# Designing an antibody Fv against glutaredoxin-S6

The target is monothiol glutaredoxin-S6 from Arabidopsis thaliana.

Target sequence: MESVRSLVEDKPVVIFSKSSCCMSHSIQTLISGFGAKMTVYELDQFSNGQEIEKALVQMGCKPSVPAVFIGQQFIGGANQVMTLQVKNQLAAMLRRAGAIWV

Starting Fv, numbered sequentially along each chain: VH: EVQLVQSGAEVKKPGESLKISCKGSGYTFTGYDIGWVRQMPGKGLEWMGDIFPKNDLITYSEKFKVQVTISADKSISTAYLQWSSLKASDTAMYYCARLGNGGKDGYAFWFDYWGQGTLVTVSS VL: DIVMTQTPLSLSVTPGQPASISCRSSQSPLQNFGGSNLHWYLQKPGQSPQLLIYKVSKRASGVPDRFSGSGSGTDFTLKISRVEAEDVGVYYCSQDDPLSITFGQGTKVEIK

Structure prediction before any mutation:
């Protein structure tokens, strides 16, 4: 849990991912398309990636990736992000989190 | 000096439309979000939504999302709150306020400057 | 939805005495790691609200140093070290997240 907190701290958007996960990369492309500042962690490239993955599951993220944080708030996975996009809420949420500067 | 000047008090009947305004001056209007806050008679503050005038990004409170329309005209540094059909329960004081953006602390918004309020009275 | 709970809802203070107002957030720490998004406002009688404290403990411009804020997690406090007649009004805490801004119900401060 503290590992997740430290990785999310002071960042407007954080996406936990794995390099093999197509859905994580699709979510990254969507958010990047708004010009949003984001930080991506590829957990399969971290020595403690399994510890972080267990923490994300404990928070209720299933599947464990993608796990999306906006404004240090856990949003959820791909389904939750896509729901926000369909509702035309994602861009405004990114702005309110300070991820869109222009 | 930063100022937010709101349009004058309104007395309306149920079913009428209304658009109230908030004109910002003394700062770069497109650089800050403008929020709307309702205060019903004798009650507390309720956030209704906000707009970033540079690119019209609007966040609505779920409570108010289908009740009002928020907009801005950046050419005249003015934000708007609009009802298509007023109800008696819309009787309240309405404030506009500028959201400060923390700069280096970038992830939080607070209302650093407030308008004088617009009293809207809806009665049959 | 976040609920912000203020206590007390009303406070009568003798001039020169300290006052303390509490604000508690319903939001779970597991879902929100950004607890520093807590602000305080004062609405004096007949006036618009004004910012007192932002980001838990930072005083807005022109706010006297007798006002201080503290807290972490879900529990926050506004303190007035010596209440003056001009401090009368309703105090609101607020917290923001990516979708919303939520105000507490207010604490009315009066001079006895």
């Amino acid at each position: 849990m503290e590992s997740v907190r430290s990785l999310v701290e002071d960042k407007p958007v954080v996406i936990f991912s794995k390099s093999s996960c197509c859905m994580s990369h699709s979510i990254q492309t969507l958010i990047s398309g708004f010009g949003a500042k984001m930080t991506v962690y590829e957990l399969d490239q971290f020595s403690n990636g399994q510890e972080i993955e267990k923490a994300l599951v404990q928070m209720g993220c299933k599947p464990s990736v993608p796990a999306v944080f906006i404004g240090q708030q856990f949003i959820g996975g791909a389904n939750q992000v896509m729901t926000l996009q369909v509702k035309n809420q994602l861009a405004a949420m990114l702005r309110r989190a300070g991820a869109i500067w222009v | 000096e930063v100022q937010l000047v709101q349009s004058g008090a309104e007395v309306k009947k149920p079913g009428e439309s209304l658009k109230i305004s908030c004109k910002g001056s003394g700062y770069t209007f497109t650089g800050y979000d403008i929020g709307w806050v309702r205060q019903m008679p004798g009650k507390g503050l309720e956030w209704m939504g906000d707009i970033f005038p540079k690119n019209d990004l609007i966040t609505y409170s779920e409570k108010f999302k289908v009740q009002v329309t928020i907009s801005a005209d950046k050419s005249i540094s003015t934000a708007y709150l609009q009802w298509s059909s007023l109800k008696a329960s819309d009787t309240a004081m309405y404030y506009c306020a500028r959201l400060g953006n923390g700069g280096k602390d970038g992830y939080a918004f607070w209302f650093d400057y407030w308008g004088q309020g617009t009293l809207v009275t809806v009665s049959s | 939805d976040i609920v912000m709970t203020q206590t007390p809802l009303s406070l009568s203070v003798t001039p020169g005495q300290p006052a303390s107002i509490s604000c508690r957030s319903s939001q779970s720490p597991l879902q929100n790691f950004g607890g520093s998004n807590l602000h305080w406002y004062l609405q004096k009688p007949g006036q618009s609200p004004q910012l007192l404290i932002y980001k838990v403990s930072k005083r807005a411009s022109g706010v006297p140093d007798r006002f201080s804020g503290s807290g972490s997690g879900t529990d926050f406090t506004l303190k007035i070290s010596r209440v003056e007649a001009e401090d009368v009004g309703v105090y609101y805490c607020s917290q923001d997240d990516p979708l919303s801004i939520t105000f507490g119900q207010g604490t009315k401060v009066e001079i006895k």

All structures and binding changes here are computed predictions, and none has been checked by experiment.

## CDR-L3 and CDR-H2

Problem 1. What does VL I101->W, in CDR-L3, do to the starting design?

Solution. The design is predicted to bind better and becomes the running best. Isoleucine rests against target R96, whereas tryptophan only grazes it, and VL P98 loses its backbone hydrogen bond to that arginine. These contacts do not explain the gain.

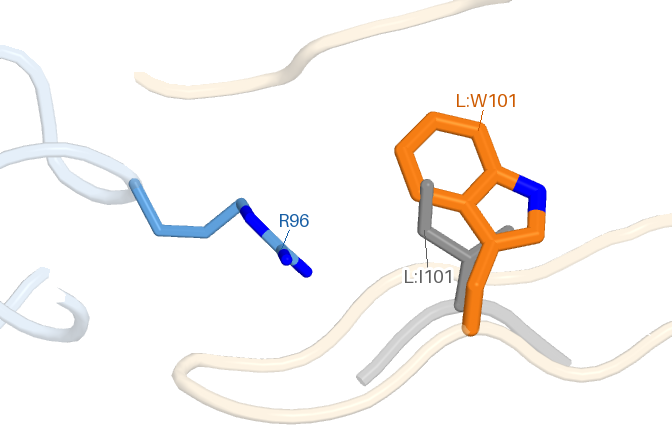
VL I101->W beside target R96, with the old side chain gray, the new one orange and target residues blue. Each close-up shows one of several predicted models, with close polar atoms joined by dashes; the text goes by what most predictions agree on, which may be fewer bonds.

Problem 2. How does VH N55->V fare in CDR-H2?

Solution. Predicted binding is about the same, so the running best stays. Like asparagine, valine lies against target W101, suggesting that this contact needs no amide. Elsewhere, VH G31 gains a backbone hydrogen bond and VH D50 loses its salt bridge.

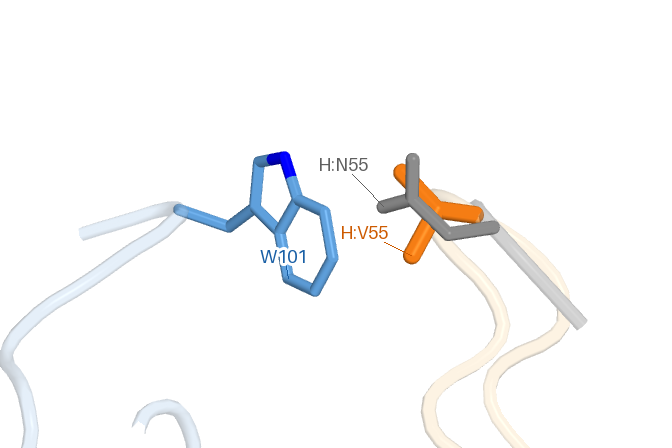
VH N55->V beside target W101.

Problem 3. What about a negative charge there, VH N55->D?

Solution. This design is predicted to bind worse. The pose shifts, and VH positions 52, 55 and 57 all lose contact with target W101. A charge probably suits that ring's surroundings less than neutral asparagine or valine does.

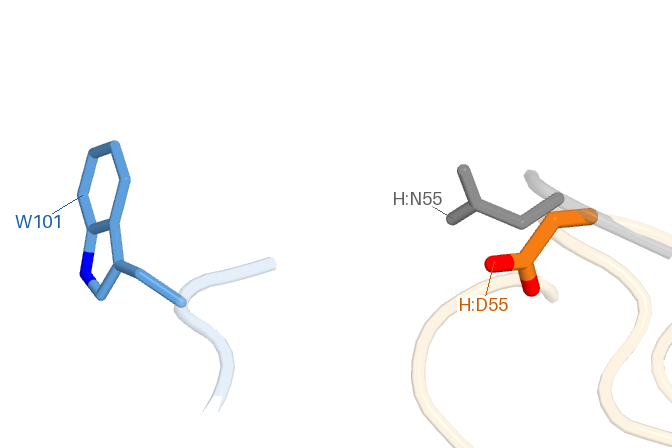
VH N55->D with target W101.

## CDR-H3 and CDR-L1

Problem 4. What follows from VH G106->K in CDR-H3?

Solution. It is predicted to bind better, and the edit joins the running best. Glycine brushes target A97, while lysine brushes target D10 and R96, and VL N32 gains contact with target Q73. Attraction to the aspartate or a less flexible loop might help, but such light contacts leave the cause uncertain.

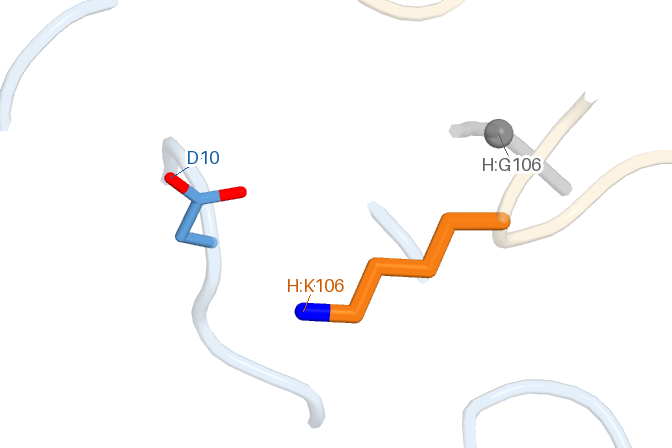
VH G106->K near target D10, with the old binder laid onto the new pose.

Problem 5. How does VL L30->V, in CDR-L1, compare?

Solution. The valine variant is predicted to bind worse. Leucine just reaches target F74, and the shorter valine makes no lasting contact. Nearby VL N32 also leaves target Q73, so leucine may help position the loop.

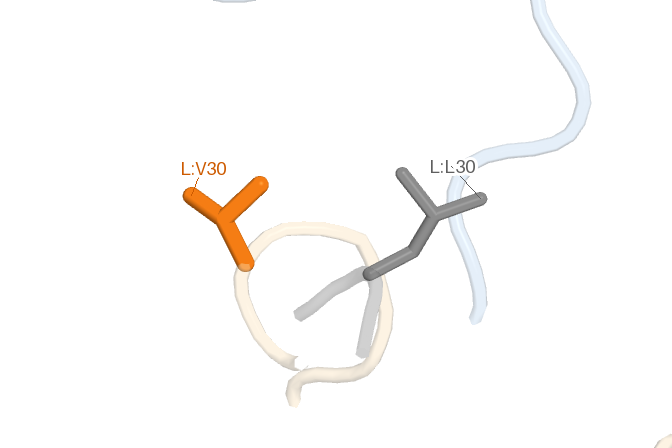
VL L30->V, with the old binder laid onto the new pose and no target residue close enough to draw.

Problem 6. What does a larger ring do in CDR-H3, with VH F109->W?

Solution. Predicted binding is worse. Tryptophan keeps phenylalanine's contact with target R96 and adds A97, but VH L57 comes away from target A91 and R95. The extra bulk may disturb the fit along this helix.

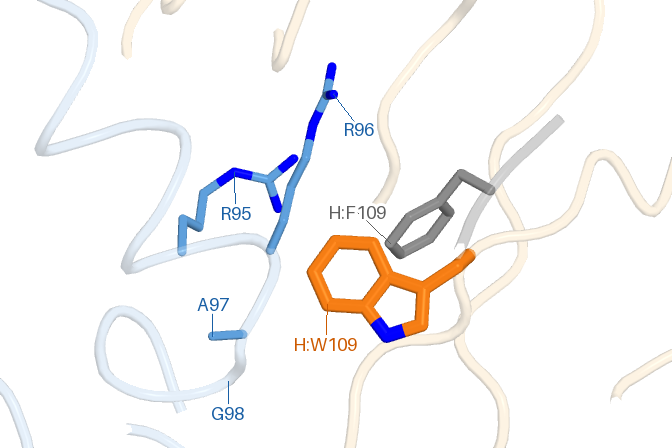
VH F109->W with target R95, R96, A97 and G98.

## Around target R95 and R96

Problem 7. How does the same exchange fare in CDR-H2, as VH F52->W?

Solution. It is predicted to bind worse. Phenylalanine lies against target R95, and tryptophan also reaches target I100 and W101. However, VH L57, VL N32 and VL F33 each lose a contact, which may outweigh the additions.

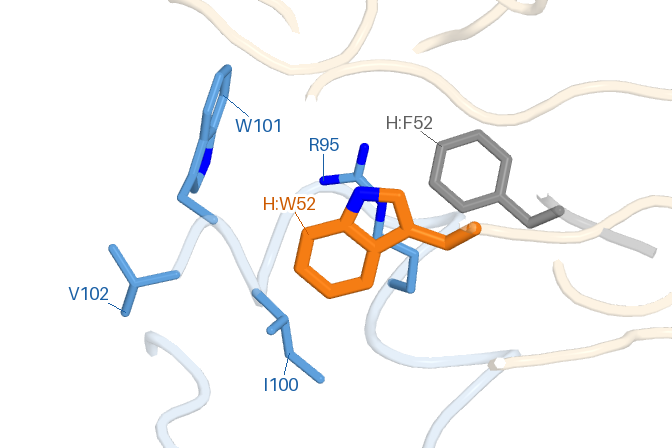
VH F52->W with target R95, I100, W101 and V102.

Problem 8. What happens when VL W101->G removes a CDR-L3 side chain?

Solution. The glycine design is predicted to bind worse. In the running best, this tryptophan now sits against target R96, while glycine makes no stable contact. VL P98 also loses target M93, suggesting that the ring supports the surrounding loop.

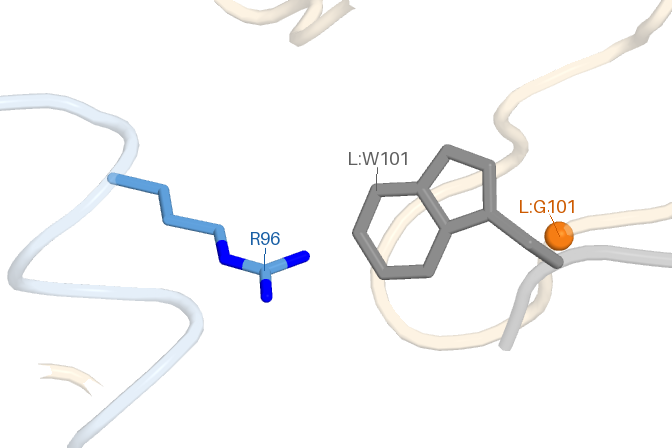
VL W101->G with target R96.

Problem 9. What is the effect of neutralizing a CDR-H2 acid through VH D50->Q?

Solution. Worse binding is predicted. Aspartate forms a salt bridge with target R96, which glutamine only skims. Polarity alone apparently cannot replace the negative charge.

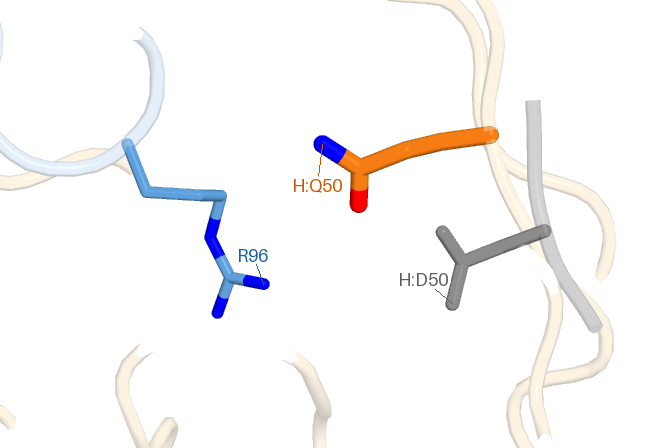
VH D50->Q beside target R96.

Problem 10. With VH K106 in place, what does the reversal VL W101->I do?

Solution. The reverted design is predicted to bind worse. Tryptophan's packing against target R96 dwindles to a light touch. Together with the glycine trial, this suggests that the site prefers a broad ring, which can lie along an arginine.

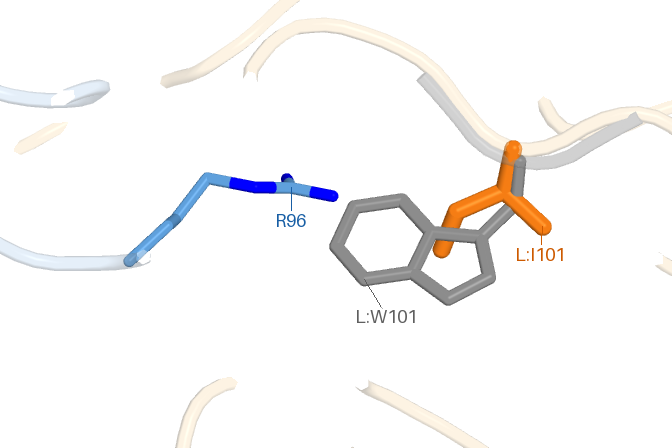
VL W101->I near target R96, with the old binder laid onto the new pose.

## The tip of CDR-L1

Problem 11. How does VL F33->W affect the design?

Solution. It is predicted to bind worse. Phenylalanine nestles among target M1, V4, R5, V8, M59 and F69, with a backbone hydrogen bond to Q72. Tryptophan loses that bond and target M1 and V8, and the backbone bond from VL Q31 to target F74 also goes. This mostly hydrophobic patch seems sized for the smaller ring.

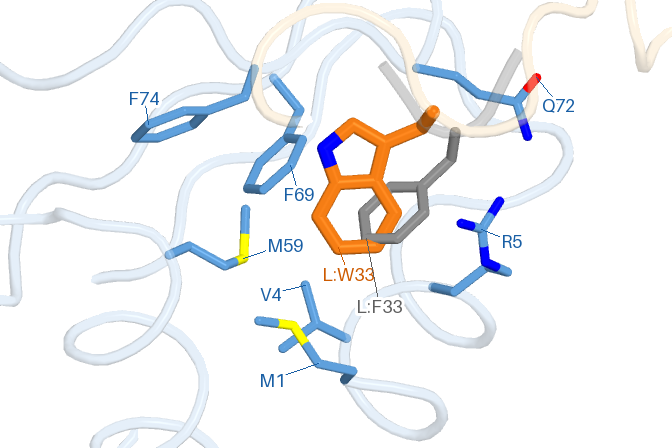
VL F33->W among target M1, V4, R5, M59, F69, Q72 and F74.

Problem 12. What does adding a methyl group with VL G34->A change?

Solution. Predicted binding is essentially unchanged, and the edit is not kept. Alanine settles against target Q72, which glycine hardly reaches, but the closer contact brings no clear benefit.

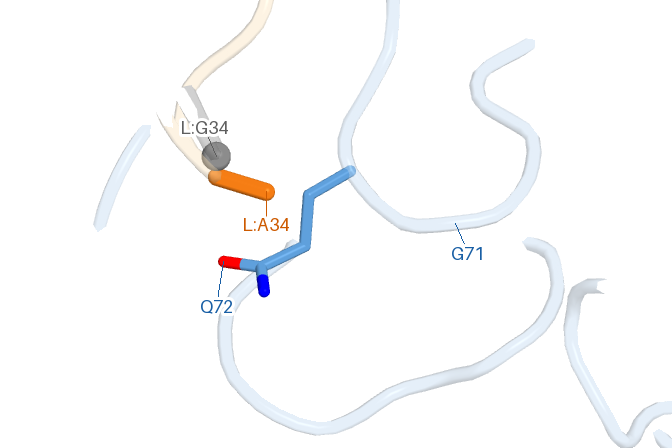
VL G34->A beside target G71 and Q72.

## The VH loops

Problem 13. What comes of VH D33->W in CDR-H1?

Solution. The design is predicted to bind far worse. Aspartate forms salt bridges with both target R95 and R96, whereas the tryptophan variant cannot be placed reliably. Lost charge and added bulk are plausible causes, though its contacts remain unknown.

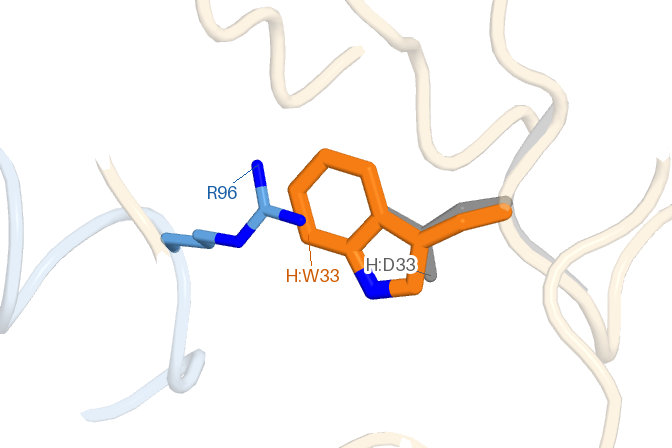
VH D33->W with target R96, the old binder laid onto the new pose.

Problem 14. How does an acid fare in CDR-H2, with VH F52->D?

Solution. Far worse binding is predicted. Aspartate keeps the contact with target R95 and even adds a salt bridge, but VH L57 loses target A91 and VH F109 loses target R96. Since tryptophan also does worse here, phenylalanine's size and nonpolar face probably both matter.

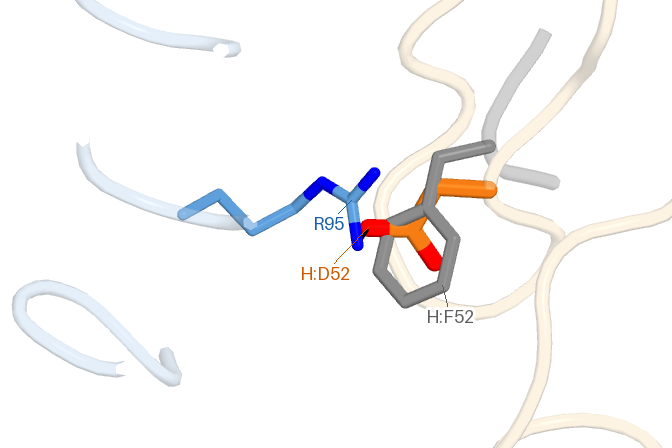
VH F52->D beside target R95.

Problem 15. What about a ring in place of an acid in that loop, VH D50->W?

Solution. This variant is predicted to bind worse. Tryptophan lies against target R96 but cannot form aspartate's salt bridge. As with glutamine, the missing charge is the likely cost.

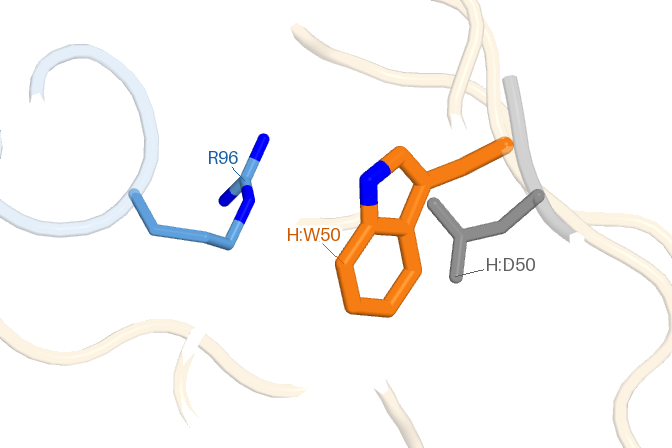
VH D50->W beside target R96.

Problem 16. What does VH Y107->D do in CDR-H3?

Solution. The result is predicted to bind worse. Tyrosine spans target G71, Q72 and A97, while aspartate retains only Q72. The short, charged side chain probably covers too little surface.

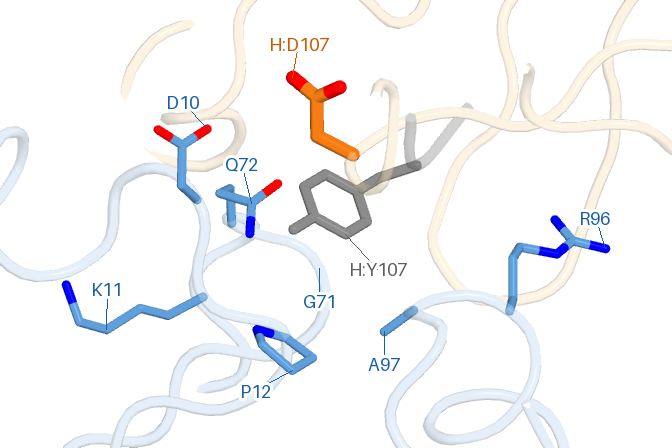
VH Y107->D with target D10, K11, P12, G71, Q72, R96 and A97.

Problem 17. How does a longer acid fare in CDR-H1, with VH D33->E?

Solution. It is predicted to bind slightly better and becomes the running best. Glutamate keeps the salt bridges to target R95 and R96, and VH Y107 gains a hydrogen bond to the backbone of target K11. The added reach may ease the same charge pairing.

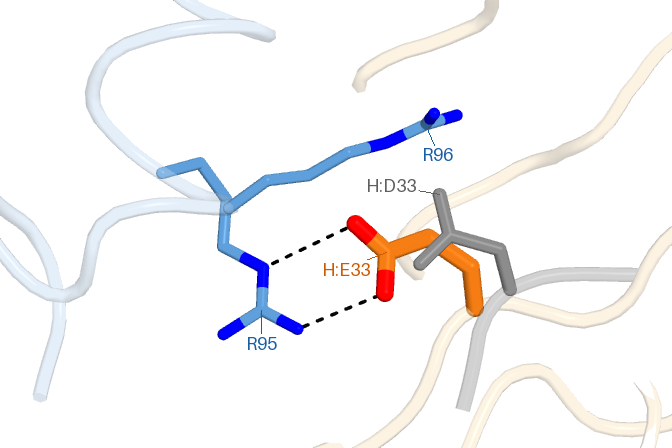
VH D33->E beside target R95 and R96.

Problem 18. What does a hydroxyl do in CDR-H3, with VH F109->Y?

Solution. The design is predicted to bind about as well, so phenylalanine stays. Either ring rests on target R96, although some packing is lost elsewhere. The site seems to tolerate a hydroxyl more readily than tryptophan's second ring.

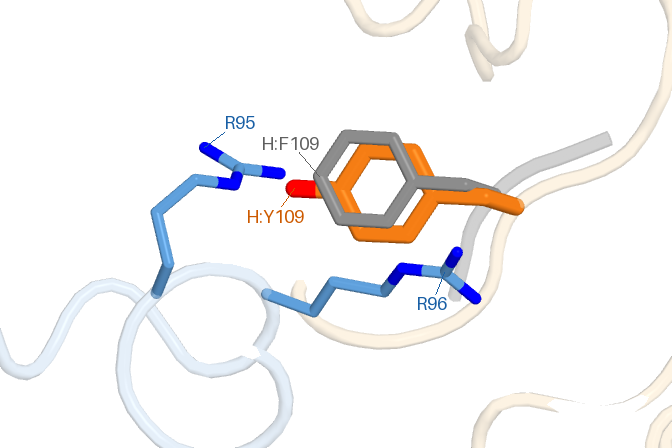
VH F109->Y with target R95 and R96.

## The final design

The overall best comes from trial 17 and carries VL I101->W, VH G106->K and VH D33->E. It is predicted to bind far better than the start, with moderate confidence in the modelled interface.

Final sequence: VH: EVQLVQSGAEVKKPGESLKISCKGSGYTFTGYEIGWVRQMPGKGLEWMGDIFPKNDLITYSEKFKVQVTISADKSISTAYLQWSSLKASDTAMYYCARLGNGGKDKYAFWFDYWGQGTLVTVSS VL: DIVMTQTPLSLSVTPGQPASISCRSSQSPLQNFGGSNLHWYLQKPGQSPQLLIYKVSKRASGVPDRFSGSGSGTDFTLKISRVEAEDVGVYYCSQDDPLSWTFGQGTKVEIK

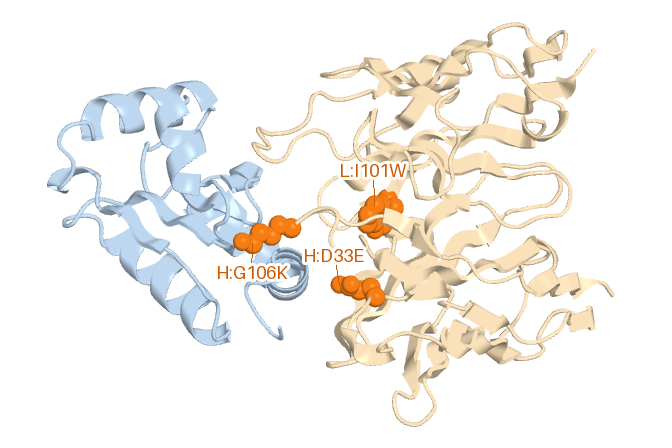
The whole final complex, with the target pale blue, the binder pale orange and side chains that differ from the start as orange spheres.

## What this target wants

The predictions favor surrounding target R95 and R96 with both acids and aromatic rings. The acids belong at VH 33, where glutamate has a slight edge, and VH 50. The preferred rings are phenylalanine at VH 52, phenylalanine or tyrosine at VH 109, and tryptophan at VL 101.

Beyond the arginines, they favor VL F33 in the hydrophobic patch around target V4, M59 and F69, and the broad coverage of VH Y107. Lysine at VH 106 and leucine at VL 30 are preferred despite little direct contact, and VH 55 does better neutral than acidic.

The edits to avoid are those that remove either acid, put aspartate at VH 52 or VH 107, or enlarge an interface phenylalanine to tryptophan. An added contact or salt bridge can accompany worse predicted binding, so each edit needs judging across the whole interface.